# Fitting a nanobody to RsmD

A methionine on the surface of RsmD, the bacterial 16S rRNA (guanine(966)-N(2))-methyltransferase, sits against the side of our starting nanobody. Around it lie a phenylalanine and a mix of acidic and basic residues.

Target: MRVITGTARGRKLVTPEGLDTRPTTDMVKESIFSIIQFEIMGARVLDLFAGSGQLGIEALSRGAQSADFVDSDRRAITAVRQNLDSTGFADRARVYPMEAQTYLSGAAGRYDIAFLDPPYHHGLAAQALPEVAKRMESSGVIVCETQRDEELPEEVGGFRLYRTYRYGKIMLHVYRGREEEEA

Starting nanobody: QVQLQESGGGLVQPGSSLRLSCAASGFKFGSSRDHWVRQAPGKGPEWVSSIYGKGDRTNYATSVKGRFSISRDNPSKTLYLQMNSLRPEDSAVYYCARLVRLLVDGTLIPRLYRGQGTQVTVSS

All structures here are computed, and each effect on binding is a judgment drawn from the modelled interface, not a measurement. Numbering runs sequentially along each chain, without an antibody scheme.

That methionine, target M41, meets binder H35, V37, W47 and A97, while binder R33 forms a salt bridge with target D112. Each design is built on and compared with the best so far, called the reference.

## Design 1

Q: What does L99R do in the binder's CDR3?

A: It ranks far worse. Leucine rests against target F38, whereas arginine only grazes F38, E39 and S139, probably leaving its charge without a good partner. Binder R33 also loses its hydrogen bonds to the target backbone.

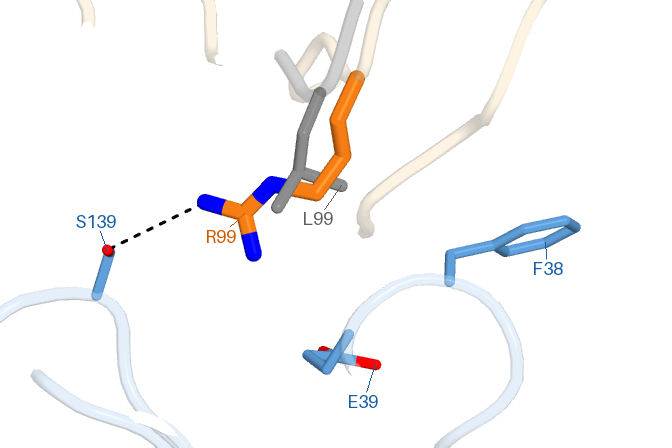
L99R near target F38, E39 and S139, with the old side chain gray, the new one orange and target residues blue. In every panel, a dashed line is a polar contact in that particular model; some don't hold up in repeat predictions, and the text doesn't count them.

## Design 2

Q: How about S32T+R57S, in CDR1 and CDR2?

A: The pair is computed to be unfavorable. Serine cannot replace the salt bridge from binder R57 to target E137, and threonine loses a faint contact with target S139. The bridge seems the likelier cost, though neither substitution is tested alone.

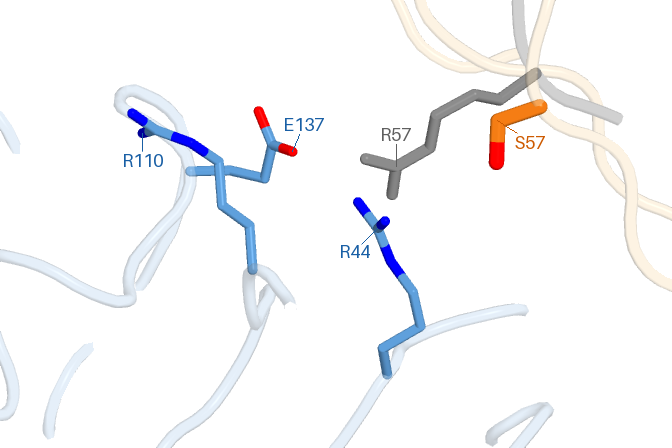
R57S beside target R44, R110 and E137.

## Design 3

Q: What follows from G30I+R101L, in CDR1 and CDR3?

A: This design is predicted to bind better and becomes the reference. The contacts do not explain why: position 30 still has no stable partner, and leucine touches target S139 as arginine did.

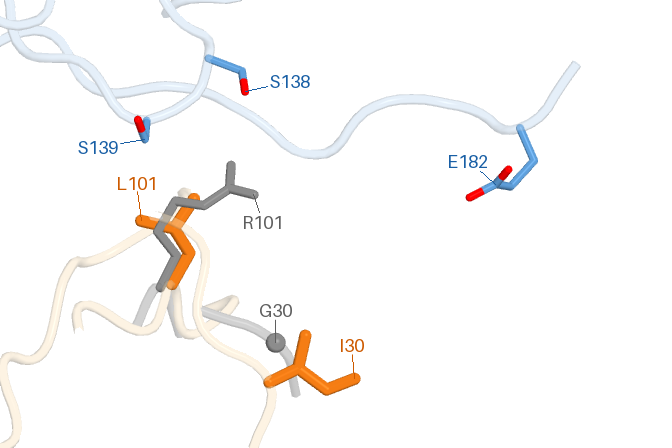
G30I+R101L with target S138, S139 and E182.

## Design 4

Q: What happens with Y52L in CDR2?

A: It ranks worse. Tyrosine hydrogen-bonds to target R44 and D112 and lies against E137. Leucine meets only target G42, and its nonpolar side chain presumably suits this charged patch less well.

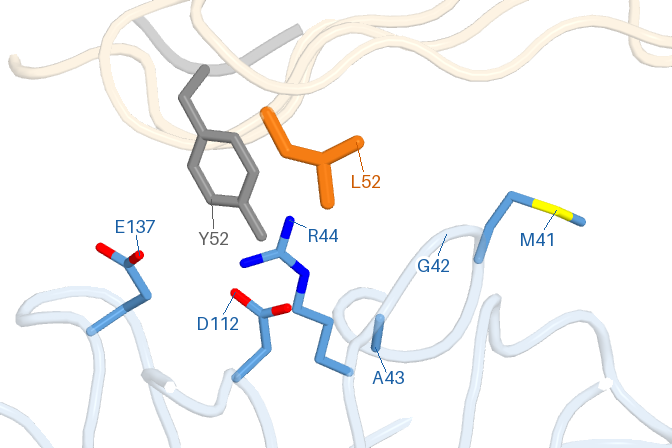
Y52L among target G42, R44, D112 and E137.

## Design 5

Q: How does L108Q+P110M fare in CDR3?

A: Predicted binding is worse. The binder shifts, and position 108 trades a backbone hydrogen bond with target G177 for contact with Y162. Methionine loses proline's contact with target F38. Proline's rigidity may help shape this loop, but the two effects cannot be separated.

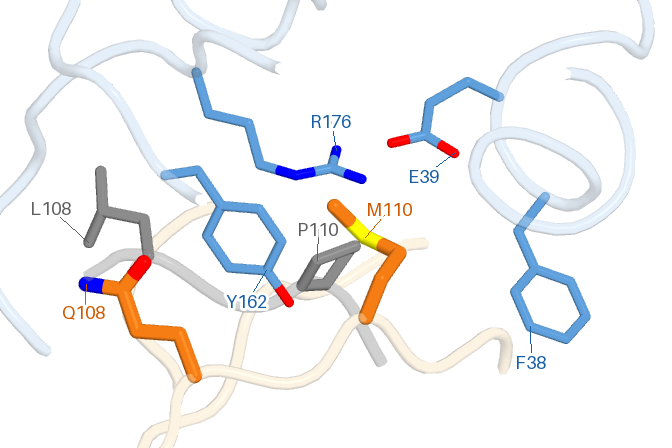
L108Q+P110M near target F38, E39, Y162 and R176, with the old binder overlaid on the new pose.

## Design 6

Q: What does L99R do with I30 and L101 now in the binder?

A: Here it is computed to be favorable, and it joins the reference. In a shifted pose, R99 forms salt bridges with target E39 and E179 and a hydrogen bond to the S139 backbone, despite the nearby positive charge of target R176. Binder I30 now lies against target E180 and E181, in the acidic tail.

Only G30I+R101L separates this design from Design 1. That pair apparently permits a pose in which arginine finds acidic partners.

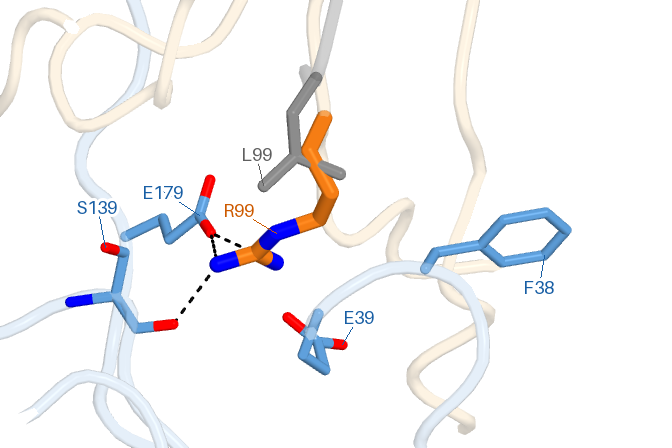
L99R with target F38, E39, S139 and E179.

## Design 7

Q: What is the effect of F29S in CDR1?

A: The design ranks far worse. Phenylalanine leans on target E181, while serine finds no lasting contact. The binder moves and its I30 leaves the tail, suggesting that the ring helps position CDR1.

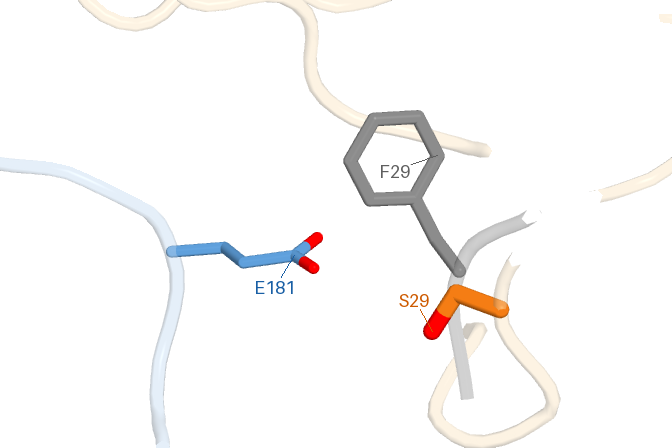
F29S near target E181, with the old binder overlaid on the new pose.

## Design 8

Q: And F29S+S31G, both in CDR1?

A: This is also predicted to bind far worse. The ring's contact with target E181 disappears again, as does S31's light touch on target E179 and E180. Any flexibility that glycine adds fails to compensate.

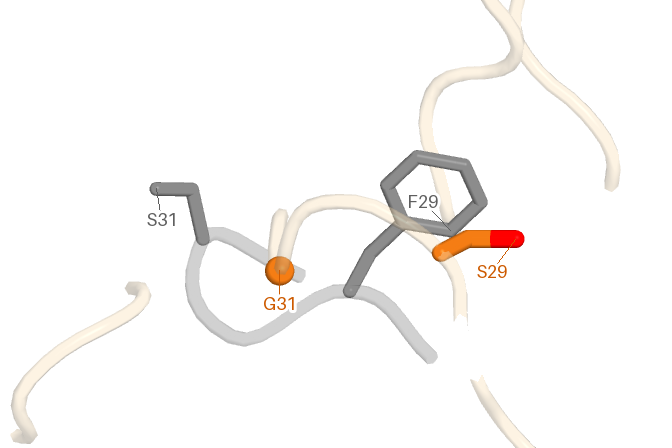
F29S+S31G, with the old binder overlaid on the new pose and no target residue close enough to draw.

## Design 9

Q: What comes of I30V+Y52G+N59R+R99S, spanning all three CDRs?

A: It is computed to be strongly unfavorable. In a different pose, R59 gains a salt bridge with target D112. However, V30 lets go of the tail, G52 loses tyrosine's contacts, and S99 gives up the bridges to target E39 and E179. These losses plausibly outweigh the gain, but no single substitution can be blamed.

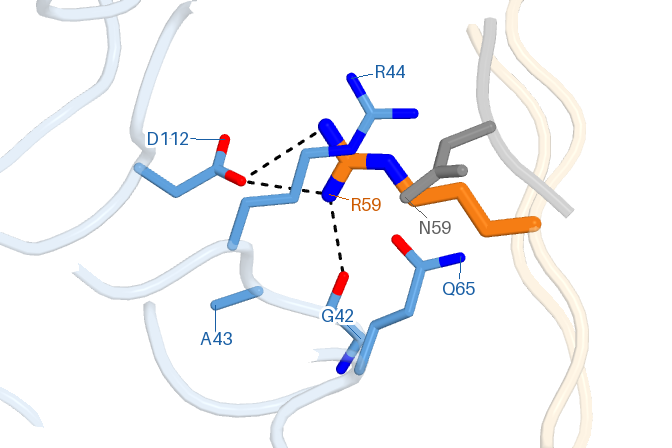
N59R among target G42, R44, Q65 and D112.

## Design 10

Q: Where does Y52H, a change of ring in CDR2, rank?

A: Far worse than the reference. Tyrosine spans target R44, D112 and E137, while the smaller histidine here only brushes D112. The pose shifts, and binder I30 loses target E180 and E181.

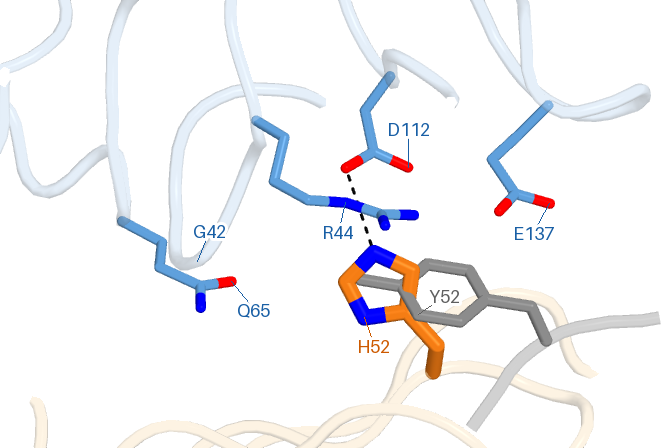
Y52H with target R44, D112 and E137.

## Design 11

Q: What about Y52H+R111V, which adds a CDR3 substitution?

A: Again, predicted binding is far worse. Histidine now hydrogen-bonds to target D112 and touches E137, but lacks tyrosine's contact with R44. Position 111 skims target F38 either way, and binder R33 loses its hydrogen bonds to target S139. A bond to D112 is evidently not enough.

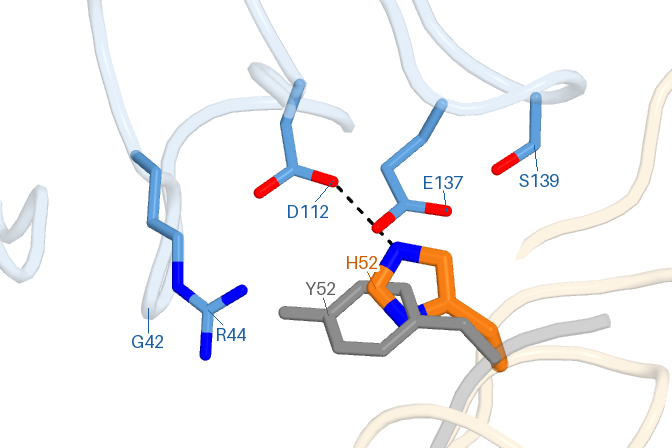
Y52H near target R44, D112, E137 and S139.

## Design 12

Q: How does F29S+R99E, with its charge reversal in CDR3, compare?

A: It ranks far worse. Glutamate loses arginine's bridges to target E39 and E179, which would be expected to repel it. Yet F29S, which again loses target E181, is very costly alone, so the reversal's share is unknown.

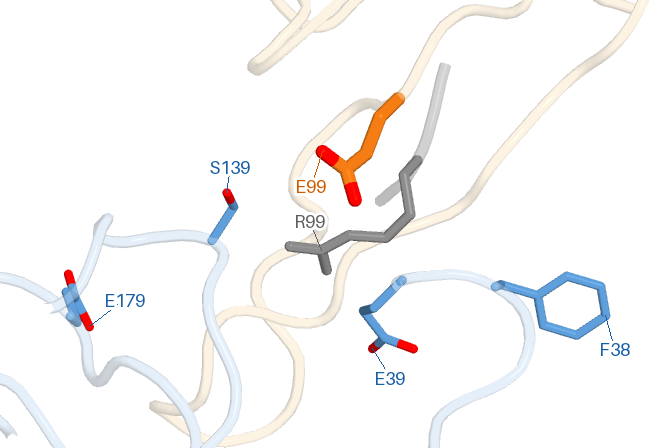
R99E beside target F38, E39, S139 and E179.

## Design 13

Q: What does L112F do near the end of CDR3?

A: It is computed to be highly unfavorable. Leucine touches both target F38 and M41, but phenylalanine keeps only F38, and binder H35 loses M41 too. Both side chains are hydrophobic, so shape probably makes the difference.

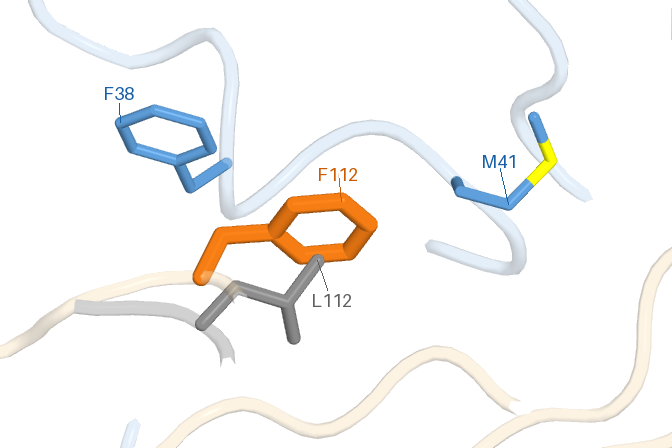
L112F with target F38 and M41.

## Design 14

Q: What results from F29Y+R57T, in CDR1 and CDR2?

A: The design is predicted to bind far worse. In a shifted pose, Y29 loses target E181 despite keeping a ring. Threonine gives up arginine's salt bridge to target E137 and its contact with R110. Either substitution, or both, could be responsible.

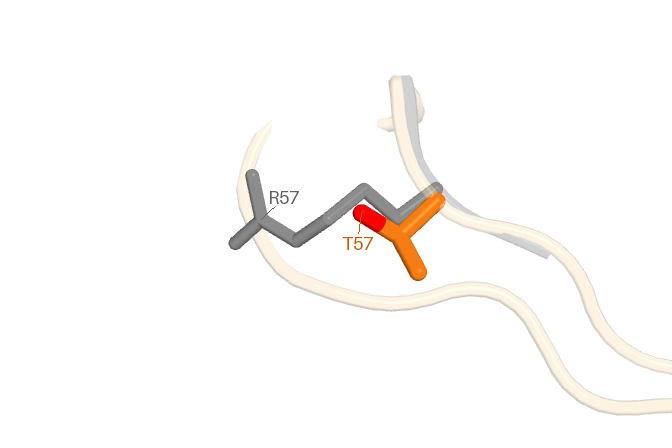
R57T, with the old binder overlaid on the new pose and no target residue close enough to draw.

## Design 15

Q: How does S32G+Y52H+G53A+G55S fare across CDR1 and CDR2?

A: It ranks better and becomes the reference. The G32 backbone hydrogen-bonds to target E180, H52 to target D112, and S55 to target E137, while A53 has no stable contact. As the pose shifts, binder K54 pairs with target E179, and binder T58 and N59 gain hydrogen bonds to target R44 and G42, respectively.

Binder I30 loses its hold on the tail here too, so that contact appears replaceable. Histidine, unfavorable alone, may be accommodated by the wider polar network, but the credit belongs to the group.

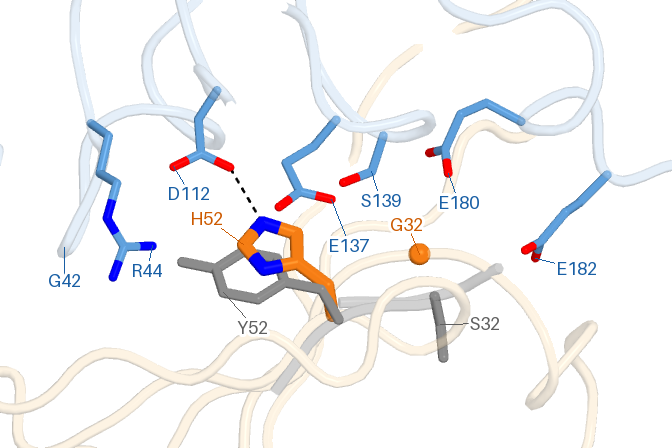
S32G+Y52H with target R44, D112, E137, E180 and E182.

## What the predictions favor

Design 15 is the best overall and ranks far better than the start, with a confidently predicted interface. It carries G30I+S32G+Y52H+G53A+G55S+L99R+R101L.

Final nanobody: QVQLQESGGGLVQPGSSLRLSCAASGFKFISGRDHWVRQAPGKGPEWVSSIHAKSDRTNYATSVKGRFSISRDNPSKTLYLQMNSLRPEDSAVYYCARRVLLLVDGTLIPRLYRGQGTQVTVSS

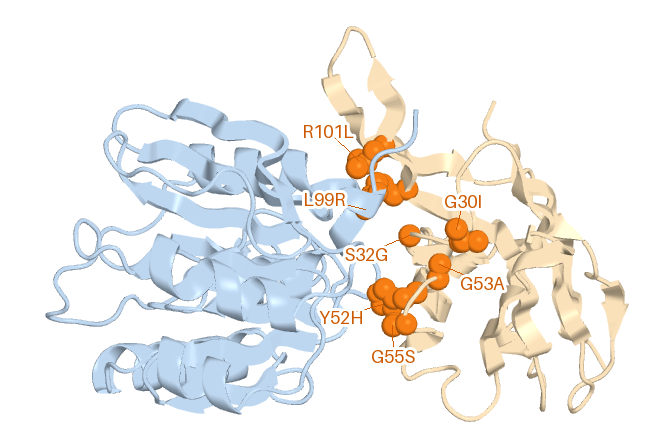
The final complex, with the target pale blue, the binder pale orange and side chains that differ from the start as orange spheres.

The predictions favor a closely fitted hydrophobic center. Binder H35, V37 and W47 surround target M41, while binder P110 and L112 cover target F38.

Around that center, they favor positive charges and hydrogen-bond donors facing the target's acids. Binder R33 and H52 meet target D112, and binder S55 and R57 meet target E137. Binder R99, favorable only once I30 and L101 are present, bridges target E39 and E180. Binder K54 and the G32 backbone also engage the acidic tail.

The predictions argue against enlarging binder L112, replacing F29 with serine, or putting leucine at 52. Designs that shorten R57 or remove R99 also rank worse, though always alongside other substitutions. At binder positions 52 and 99, judge a side chain in context, because the same substitution appears in both better and worse designs.